Client: My target is GTP cyclohydrolase from Helicobacter, possibly just one domain: MNKLFLIKITYIKPIEIVEKIRPMHRDYLKEGYKNKLLLLSGPHKEYNNKLGGIIIGKFKDMAQADNFAKNDPFYLNQTATYEIIEFEAVLFDNTLEKLFCNE

My starting antibody Fv is: VH: EVQLQQSGAELVRPGASVKLSCKASGYTSTNYIMHWVKQTPVHGLEWIGAILISNGSTVYNQKFKGKATLTADISSTTAYMELRSLTSEDSAVYFCISEDLEDPPVYWGQGTTLTVSS VL: DIVMTQSPSSLAVSAGEKVTLSCKSSQSLYSRYLGEHLLAWYQQKPGLSPTLLIYWYDKRASGVPDRFTGSGSGTDFTLTITSVQAEDLAVYYCKQEFDTQTFGGGTKLEIK

Computed backbone of the complex, before any changes:
Amino acid sequence: MNKLFLIKITYIKPIEIVEKIRPMHRDYLKEGYKNKLLLLSGPHKEYNNKLGGIIIGKFKDMAQADNFAKNDPFYLNQTATYEIIEFEAVLFDNTLEKLFCNE
Amino acid sequence: EVQLQQSGAELVRPGASVKLSCKASGYTSTNYIMHWVKQTPVHGLEWIGAILISNGSTVYNQKFKGKATLTADISSTTAYMELRSLTSEDSAVYFCISEDLEDPPVYWGQGTTLTVSS
Amino acid sequence: DIVMTQSPSSLAVSAGEKVTLSCKSSQSLYSRYLGEHLLAWYQQKPGLSPTLLIYWYDKRASGVPDRFTGSGSGTDFTLTITSVQAEDLAVYYCKQEFDTQTFGGGTKLEIK
């Protein structure tokens, strides 16, 4: 049974460098969607003078989520840090049921 | 200070493959991206793709997926582009372009002419 | 895919004249992260590799003379050369870097 994870990316290099690597990062995420691991992702608005992104995905366990994060071009170039939080979808809009439920 | 030296002109037959090289000098680290561009009189400049030298991550123009493969050898500071199943449409001048991650300048190689002829 | 359209395709002017080259994109090139439009201008002199003139729509690359000025917003971009010199004979390309990269078709500038 796959579990839900929030992966919060926080950039630790100047945004100019981040923007140069972003095409490789986007291509890596496209593979995550193709492999049915990712549900949605995107940059978040600036918060506490920090920029980054959010990924929501379905992984077998924390080890799989961590491995996915550590193969991201941003991670490989030491461009971002990652916080990974497992969570449970308890309440959700009916249109999202098939995305959250593994059946 | 940064210089890109591309491999010499190639004359190849249709159906063959070719591997073009681009040697970078003047970088103090592997923190740069190597891009490849095709130039023809008809289509002008076309971006093929890019490789992040430090870890080999790539991204391609969809038009060139399956045609081009980008690799790099960190120890020799050389980037490579392999073109497969060559046709006359692949005849062009190919440029490599380095983009430093930390600085705005980009550097262009001198170009490699590929001629695909039966 | 972002389409880049340059106009005119060619022009000829006398030295000292002001010229304006147009580049239009099929969608906005504005990066919210950089606060810049991700548009570059390149100069390719006959027989040579292209060289960078302008990055992030209006930033001159190192060593580029002040007579070259980039401007624009959204989808409409302009390269202005305020006093054309004989050495400015070249093809000028715009390139977007917002989503992968796409070049425009180029504008050939000739000096009478």
């Amino acid at each position: 049974m796959n579990k839900l994870f929030l992966i919060k990316i926080t950039y630790i290099k100047p945004i100019e460098i981040v923007e140069k690597i972003r095409p490789m990062h986007r291509d890596y995420l496209k593979e995550g969607y193709k492999n049915k691991l990712l549900l949605l992702s995107g940059p978040h608005k600036e918060y506490n003078n920090k920029l980054g992104g959010i990924i929501i995905g379905k992984f077998k366990d924390m080890a799989q989520a961590d491995n996915f994060a550590k193969n991201d071009p941003f991670y490989l170039n030491q461009t971002a840090t990652y916080e990974i939080i497992e969570f449970e979808a308890v309440l959700f809009d009916n249109t999202l049921e098939k995305l959250f439920c593994n059946e | 200070e940064v210089q890109l030296q591309q491999s010499g002109a190639e004359l190849v037959r249709p159906g063959a493959s070719v591997k073009l090289s681009c040697k970078a000098s003047g970088y103090t680290s592997t923190n740069y991206i190597m891009h490849w561009v095709k130039q023809t009189p008809v289509h002008g400049l076309e971006w093929i793709g890019a490789i992040l030298i430090s870890n080999g991550s790539t991204v391609y123009n969809q038009k060139f997926k399956g045609k081009a493969t980008l690799t790099a050898d960190i120890s020799s500071t050389t980037a490579y582009m392999e073109l497969r199943s060559l046709t006359s449409e692949d005849s062009a001048v190919y440029f490599c372009i380095s983009e430093d991650l930390e600085d705005p300048p980009v550097y262009w190689g001198q170009g490699t002419t590929l001629t695909v002829s039966s | 895919d972002i389409v880049m359209t340059q106009s005119p395709s060619s022009l000829a002017v006398s030295a000292g004249e002001k010229v304006t080259l147009s580049c239009k994109s099929s969608q906005s090139l504005y990066s919210r992260y950089l606060g810049e439009h991700l548009l570059a201008w390149y100069q390719q002199k006959p027989g040579l590799s292209p060289t960078l003139l302008i990055y992030w729509y209006d930033k001159r690359a190192s060593g580029v003379p002040d007579r070259f000025t980039g401007s624009g917003s959204g989808t409409d971009f302009t390269l202005t050369i305020t006093s054309v010199q004989a050495e400015d004979l070249a093809v000028y390309y715009c390139k977007q870097e917002f989503d992968t990269q796409t070049f425009g078709g180029g504008t050939k500038l000739e000096i009478k």

How does it sit?

Consultant: Every structure and outcome here is computed, not measured. Numbering is sequential along each chain, with H: marking heavy, L: light, and unprefixed residues belonging to the target. The Fv lies along a largely helical surface. CDR-H3 meets Lys20 and Ile21, CDR-H2 covers Met24 and the patch around Asn77, and CDR-L1 reaches Ile15 and Glu19.

Client: In CDR-H3, H:Glu99 rests against Lys20, while H:Pro104 has no stable contact. Does changing both to Tyr make the binder stick better?

Consultant: No, predicted binding is far worse, and the model cannot place the mutant reliably. Losing an acid beside a lysine may hurt, as may adding two bulky rings.

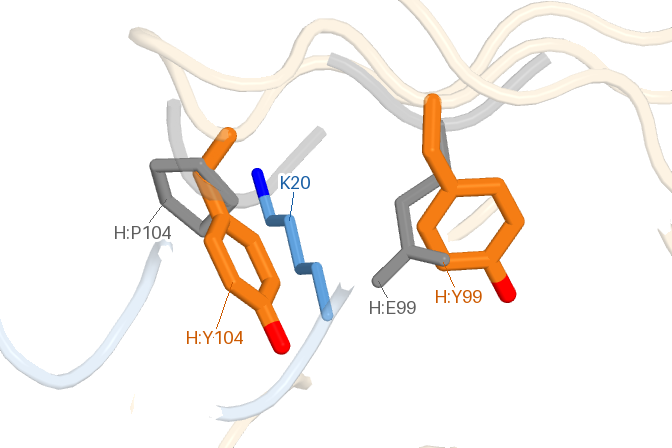
H:Glu99 to Tyr and H:Pro104 to Tyr near Lys20, with old side chains gray, new ones orange and target residues blue. These views use one predicted model apiece and draw its polar contacts as dashes; a bond that most other predictions lack is treated as absent in the text.

Client: H:Leu101 lies against Lys20 and Ile21, and L:Ser31 grazes Glu19. Is the mutant with H:Leu101 to Arg and L:Ser31 to Asn a stronger binder?

Consultant: No, it is predicted to be much weaker, with no dependable pose. Arginine beside Lys20 could be repelled, though the mutations cannot be separated.

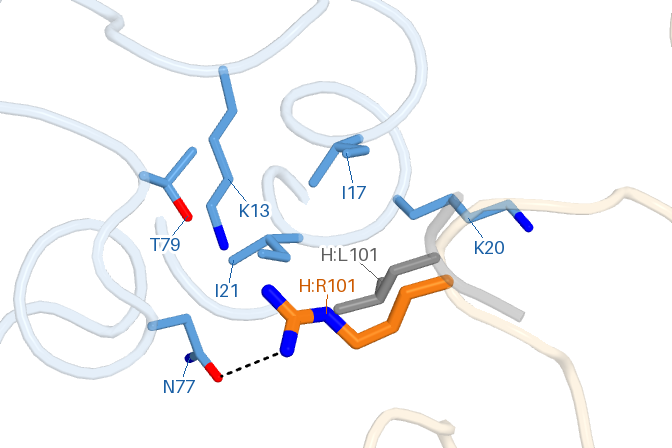
H:Leu101 to Arg, with Ile17, Lys20, Ile21 and Asn77.

Client: H:Val59 touches Pro23, Met24 and Asp27, while H:Glu102 brushes Ile17 and Lys20. Are H:Val59 to Phe and H:Glu102 to Lys likely to hurt?

Consultant: Yes, badly, in the prediction. No convincing complex emerges. The ring may crowd the helix, or the charge reversal may repel Lys20.

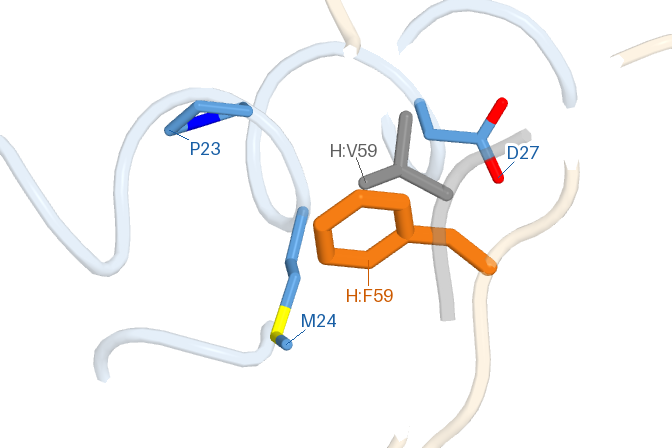
H:Val59 to Phe, with Pro23, Met24 and Asp27.

Client: H:Ile33 in CDR-H1 contacts Lys20 and Met24. L:Tyr33 covers Ile15, Glu19, Arg22 and Pro43. Would H:Ile33 to Val with L:Tyr33 to Phe reinforce the interaction?

Consultant: No, it is expected to be severely undermined, and the pose becomes uncertain. Both mutations are small, removing a methyl and a hydroxyl, so the cause is unclear.

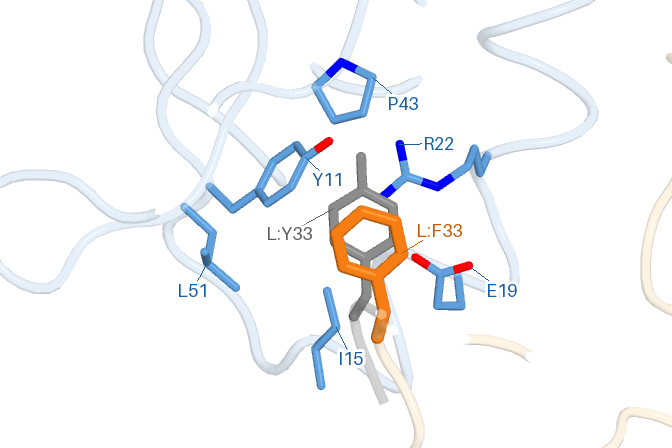
L:Tyr33 to Phe, with Ile15, Glu19, Arg22 and Pro43.

Client: Is binding better if L:Tyr33 to Phe is instead paired with H:Leu101 to Tyr, replacing the leucine on Lys20 and Ile21?

Consultant: Predicted binding is far worse, again without a trustworthy pose. The shared phenylalanine might suit its charged neighbors poorly, but either partner mutation could also be responsible.

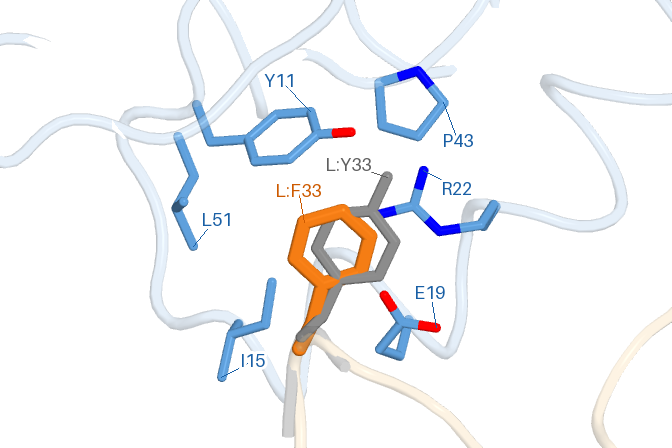
L:Tyr33 to Phe beside Ile15, Glu19, Arg22 and Pro43.

Client: H:Asp100 hydrogen-bonds to Lys20 through its backbone, and H:Pro105 makes no lasting contact. Do H:Asp100 to Pro and H:Pro105 to Ala help it stick?

Consultant: Yes, predicted binding improves, and this becomes the parent sequence. H:Pro100 keeps the backbone bond, and H:Ala105 stays off the target. Those contacts don't explain the gain, but relocating a proline may favor the loop's bound shape.

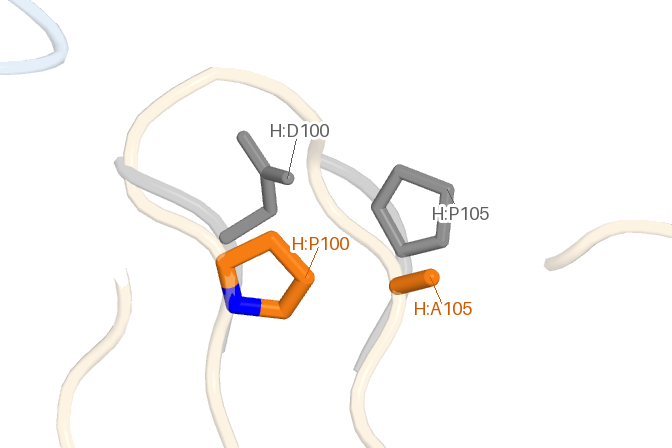
H:Asp100 to Pro and H:Pro105 to Ala, with no target residue close enough to draw.

Client: H:Glu102 only skims Ile17 and Lys20, as L:Asp99 in CDR-L3 does Arg26. Do H:Glu102 to Met and L:Asp99 to Tyr give a stronger binder?

Consultant: No, it is modelled as weaker than the parent sequence. The methionine settles on Ile17 and the tyrosine on Arg26, but that packing may not repay removing acids near positive residues.

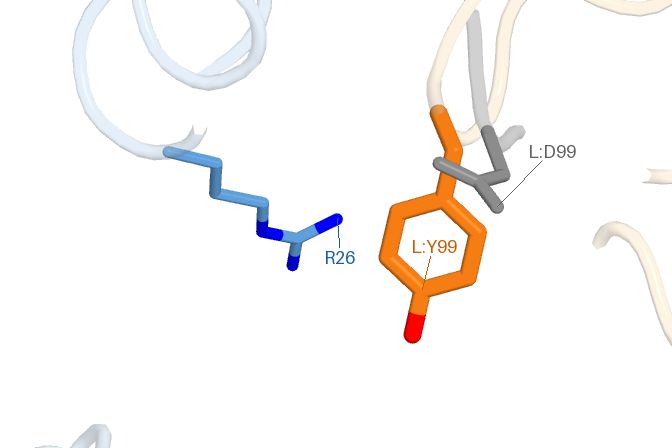
L:Asp99 to Tyr, with Arg26.

Client: H:Asn31 just reaches Asn77, and H:Ser54 hydrogen-bonds to it. Would H:Asn31 to Leu and H:Ser54 to Asn do harm?

Consultant: Yes, they are predicted to hurt. The leucine finds no stable contact, and the new asparagine merely grazes Asn77. The lost hydrogen bond is a plausible cost, even though L:Arg32 no longer sits close to the like-charged Lys45.

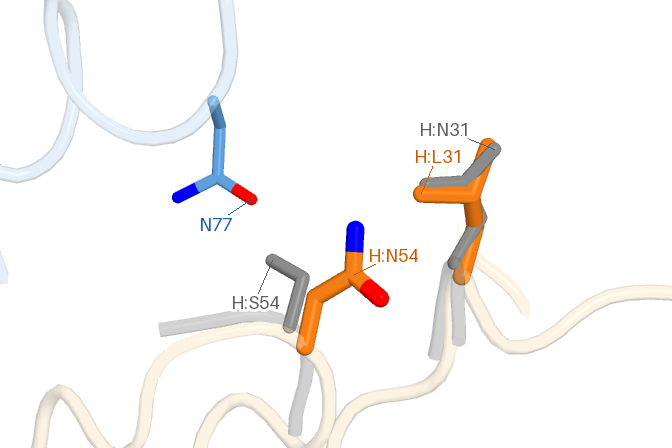
H:Ser54 to Asn and H:Asn31 to Leu, with Asn77.

Client: H:Pro100 and H:Leu101 both make backbone bonds to Lys20, and the leucine lies against Ile17, Lys20 and Ile21. Might H:Pro100 to Ala with H:Leu101 to Tyr reinforce things?

Consultant: No, the predicted interaction is greatly undermined. The backbone bonds survive, the tyrosine and H:Asn55 hydrogen-bond to Asn77, and H:Glu99 forms a salt bridge with Lys20. However, the tyrosine gives up packing on Lys20, H:Ile33 leaves Met24, and H:Leu52 leaves Ile21 and Asn77. The ring may displace its neighbors, or alanine may loosen the loop.

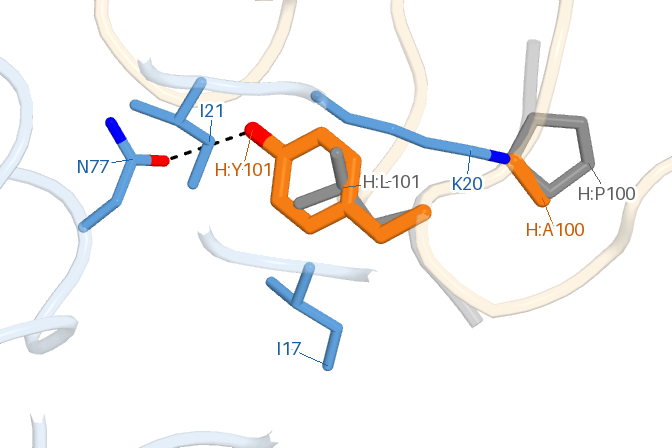
H:Leu101 to Tyr and H:Pro100 to Ala, with Ile17, Lys20, Ile21 and Asn77.

Client: H:Ala50 lightly touches Met24, and H:Val59 sits on Pro23, Met24 and Asp27. Is binding better after H:Ala50 to Phe and H:Val59 to Glu?

Consultant: It is computed to be far worse, with no reliable placement. Phenylalanine may not fit, and glutamate would bring negative charge toward Asp27.

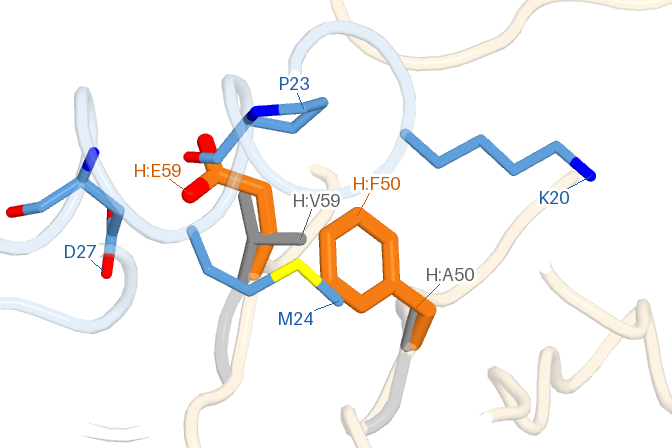
H:Val59 to Glu and H:Ala50 to Phe, overlaid on the earlier design's pose, with Lys20, Pro23, Met24 and Asp27.

Client: H:Ile51 brushes Met24, while H:Leu52 presses on Ile21 and Asn77. Do H:Ile51 to Leu and H:Leu52 to Tyr tighten the grip?

Consultant: No, predicted binding drops sharply, and no clear pose remains. Tyrosine may be too large between those target residues, though the neighboring change could also distort CDR-H2.

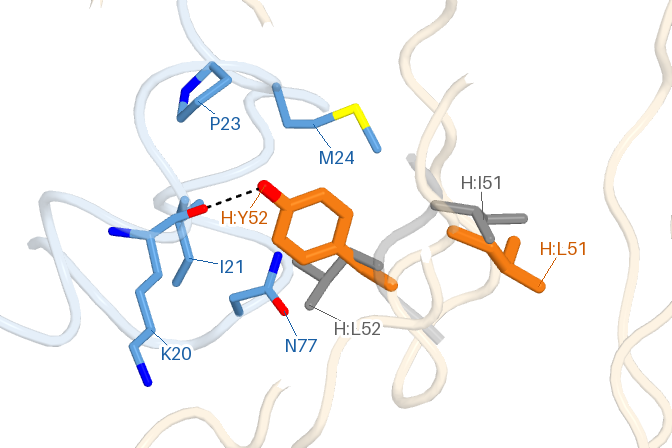
H:Leu52 to Tyr and H:Ile51 to Leu, with Ile21, Met24 and Asn77.

Client: H:Ser57 contacts Met24 and Pro73, and H:Glu102 skims Ile17 and Lys20. Is the mutant with H:Ser57 to Val and H:Glu102 to Trp stronger?

Consultant: No, it is expected to be weaker. Valine keeps serine's contacts, and tryptophan hardly reaches Lys20. L:Tyr33 picks up Tyr11, but H:Leu52 loses Ile21, H:Asn55 loses Leu76 and H:Val59 loses Pro23. The branched valine may nudge CDR-H2 away, and the missing acid could matter too.

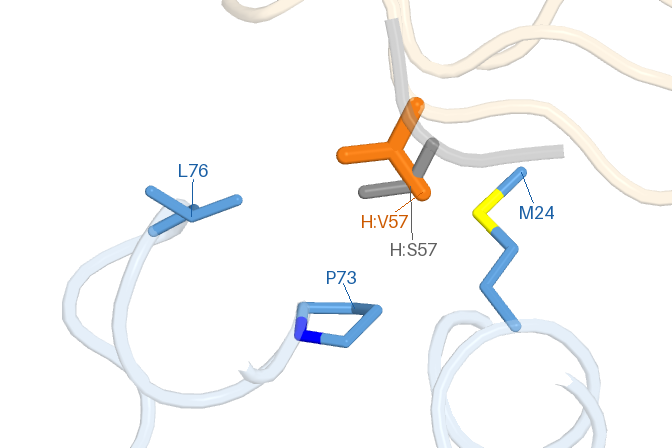
H:Ser57 to Val, with Met24, Pro73 and Leu76.

Client: Would H:Ser57 to Asn, at that Met24 and Pro73 contact, hurt alongside H:Pro100 to Arg, where the backbone holds Lys20?

Consultant: Yes, the predicted damage is large. Asparagine keeps Pro73 but loses Met24. The arginine retains the backbone bond, and H:Glu99 bridges to Lys20. Losing proline's rigidity or adding positive charge may outweigh that bridge.

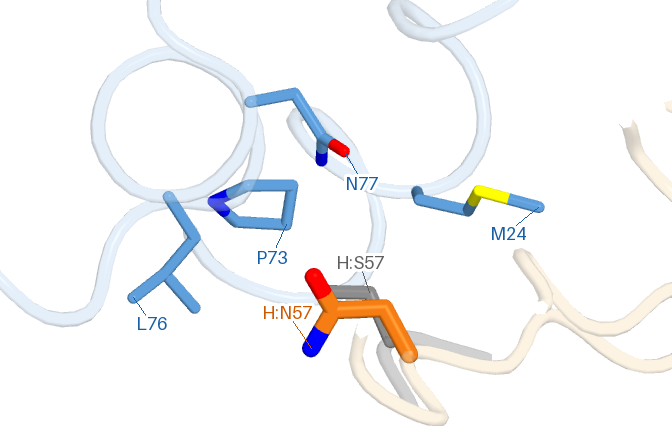
H:Ser57 to Asn, with Met24, Pro73, Leu76 and Asn77.

Client: H:Leu52 meets Ile21 and Asn77, and L:Tyr33 now covers Ile15, Glu19, Pro43 and Leu51. Do H:Leu52 to Met and L:Tyr33 to Trp reinforce the interaction?

Consultant: No, the model suggests they undermine it. Methionine adds Met24, tryptophan adds Arg22, and H:Asn55 hydrogen-bonds to Asn77, so the contacts don't account for the decline.

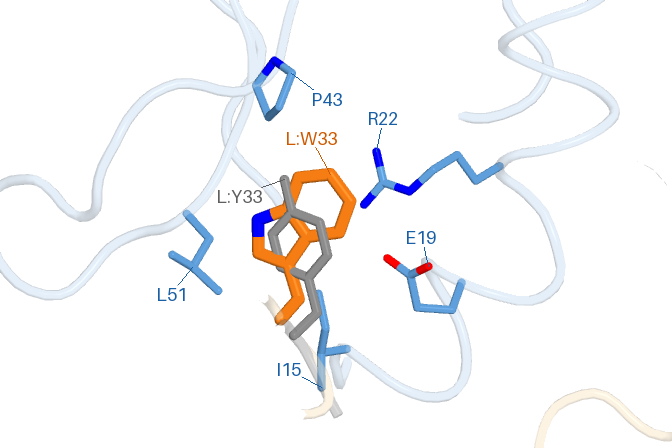
L:Tyr33 to Trp, with Ile15, Glu19, Arg22, Pro43 and Leu51.

Client: H:Ile33 rests on Lys20 and Met24, and H:Ser57 on Met24 and Pro73. Is binding better after H:Ile33 to Glu and H:Ser57 to Ile?

Consultant: It is predicted to be far worse. Glutamate keeps only Met24, a poor partner for a charge. Isoleucine adds Leu76, and L:Asp99 bridges to Arg26, but CDR-H2 sheds the same contacts as in the H:Val57 mutant. That repetition suggests branching here shifts the loop.

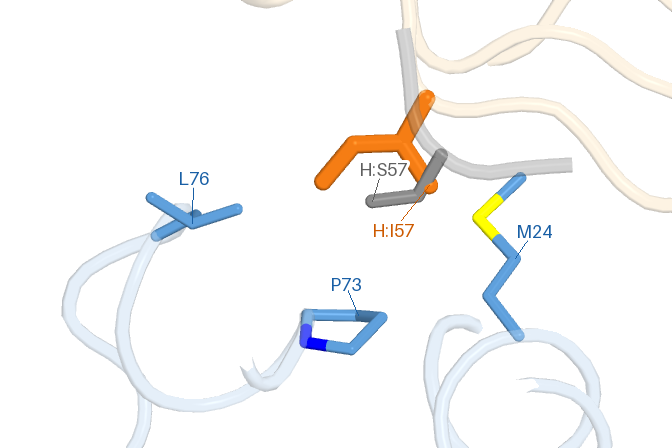
H:Ser57 to Ile, with Met24, Pro73 and Leu76.

Client: L:Tyr33 lies over Ile15, Glu19, Pro43 and Leu51, while L:Tyr57 in CDR-L2 has no persistent contact. Do L:Tyr33 to Asp and L:Tyr57 to Ala make it stick better?

Consultant: Yes, predicted binding improves, making this the parent sequence. Aspartate keeps Ile15 and Leu51 and forms a salt bridge with Arg22, although it sits near the like-charged Glu19. L:Ser31 gains a hydrogen bond to Glu19, and L:Arg32 is no longer close to Lys45. Better polar pairing is a plausible reason, but L:Ala57, still off the target, could contribute indirectly.

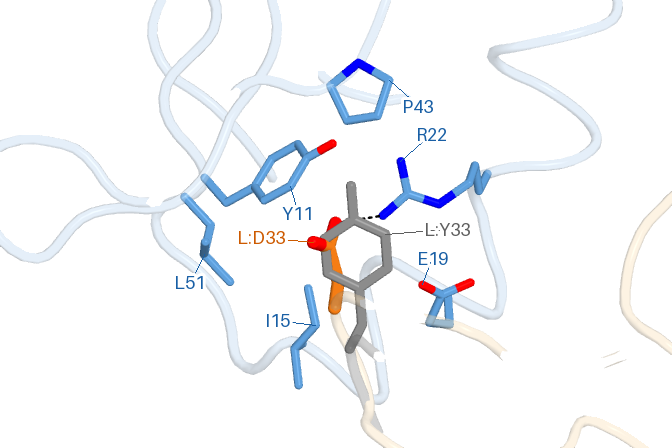
L:Tyr33 to Asp, with Ile15, Glu19, Arg22 and Leu51.

Client: H:Asn55 touches Leu76, and L:Asp99 now has a salt bridge with Arg26. Do H:Asn55 to Leu and L:Asp99 to Gly give a stronger binder?

Consultant: No, a weaker one is predicted. Leucine contacts Leu76 and Asn77, but glycine only grazes Pro23 and Arg26. H:Ser54 also loses its bond to Asn77, and H:Leu52 slips off Ile21. These losses probably outweigh the added packing.

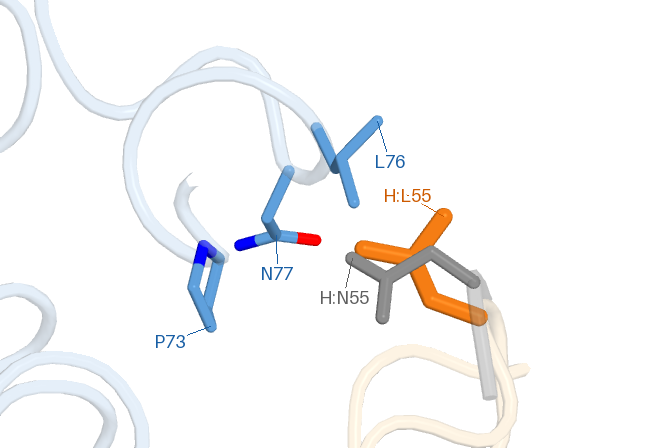
H:Asn55 to Leu, with Pro73, Leu76 and Asn77.

Client: Which design comes out best?

Consultant: The one carrying H:Asp100 to Pro, H:Pro105 to Ala, L:Tyr33 to Asp and L:Tyr57 to Ala. Its predicted binding is far better than the start's, and its modelled interface is confident. Its sequence is: VH: EVQLQQSGAELVRPGASVKLSCKASGYTSTNYIMHWVKQTPVHGLEWIGAILISNGSTVYNQKFKGKATLTADISSTTAYMELRSLTSEDSAVYFCISEPLEDPAVYWGQGTTLTVSS VL: DIVMTQSPSSLAVSAGEKVTLSCKSSQSLYSRDLGEHLLAWYQQKPGLSPTLLIYWADKRASGVPDRFTGSGSGTDFTLTITSVQAEDLAVYYCKQEFDTQTFGGGTKLEIK

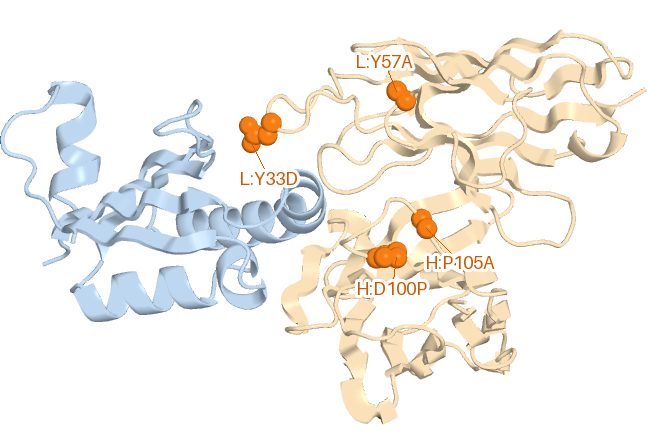
The final complex, with the target pale blue, the binder pale orange and side chains that differ from the start as orange spheres.

Client: So what does this target want from a binder?

Consultant: The predictions favor moderately sized aliphatic side chains along the helix bearing Lys20, Ile21 and Met24, supplied by H:Ile33, H:Leu52, H:Val59 and H:Leu101, with L:Leu34 on Ile15. CDR-H3 holds Lys20 through backbone bonds from H:Pro100, H:Leu101 and H:Asp103, with the acidic H:Glu99 alongside. Small polar residues suit H:Ser54 at Asn77, H:Ser57 at Pro73 and L:Ser31 at Glu19. Opposite charges pair around this core: L:Asp33 with Arg22, L:Asp99 with Arg26, and framework H:Lys65 with Asp27.

They disfavor aromatic rings in the aliphatic core, larger residues at H:Ser57, positive charge near Lys20, and giving up the acids at H:Glu102 and L:Asp99 for extra packing. Since every mutant pairs two mutations, each preference for a single position remains an inference.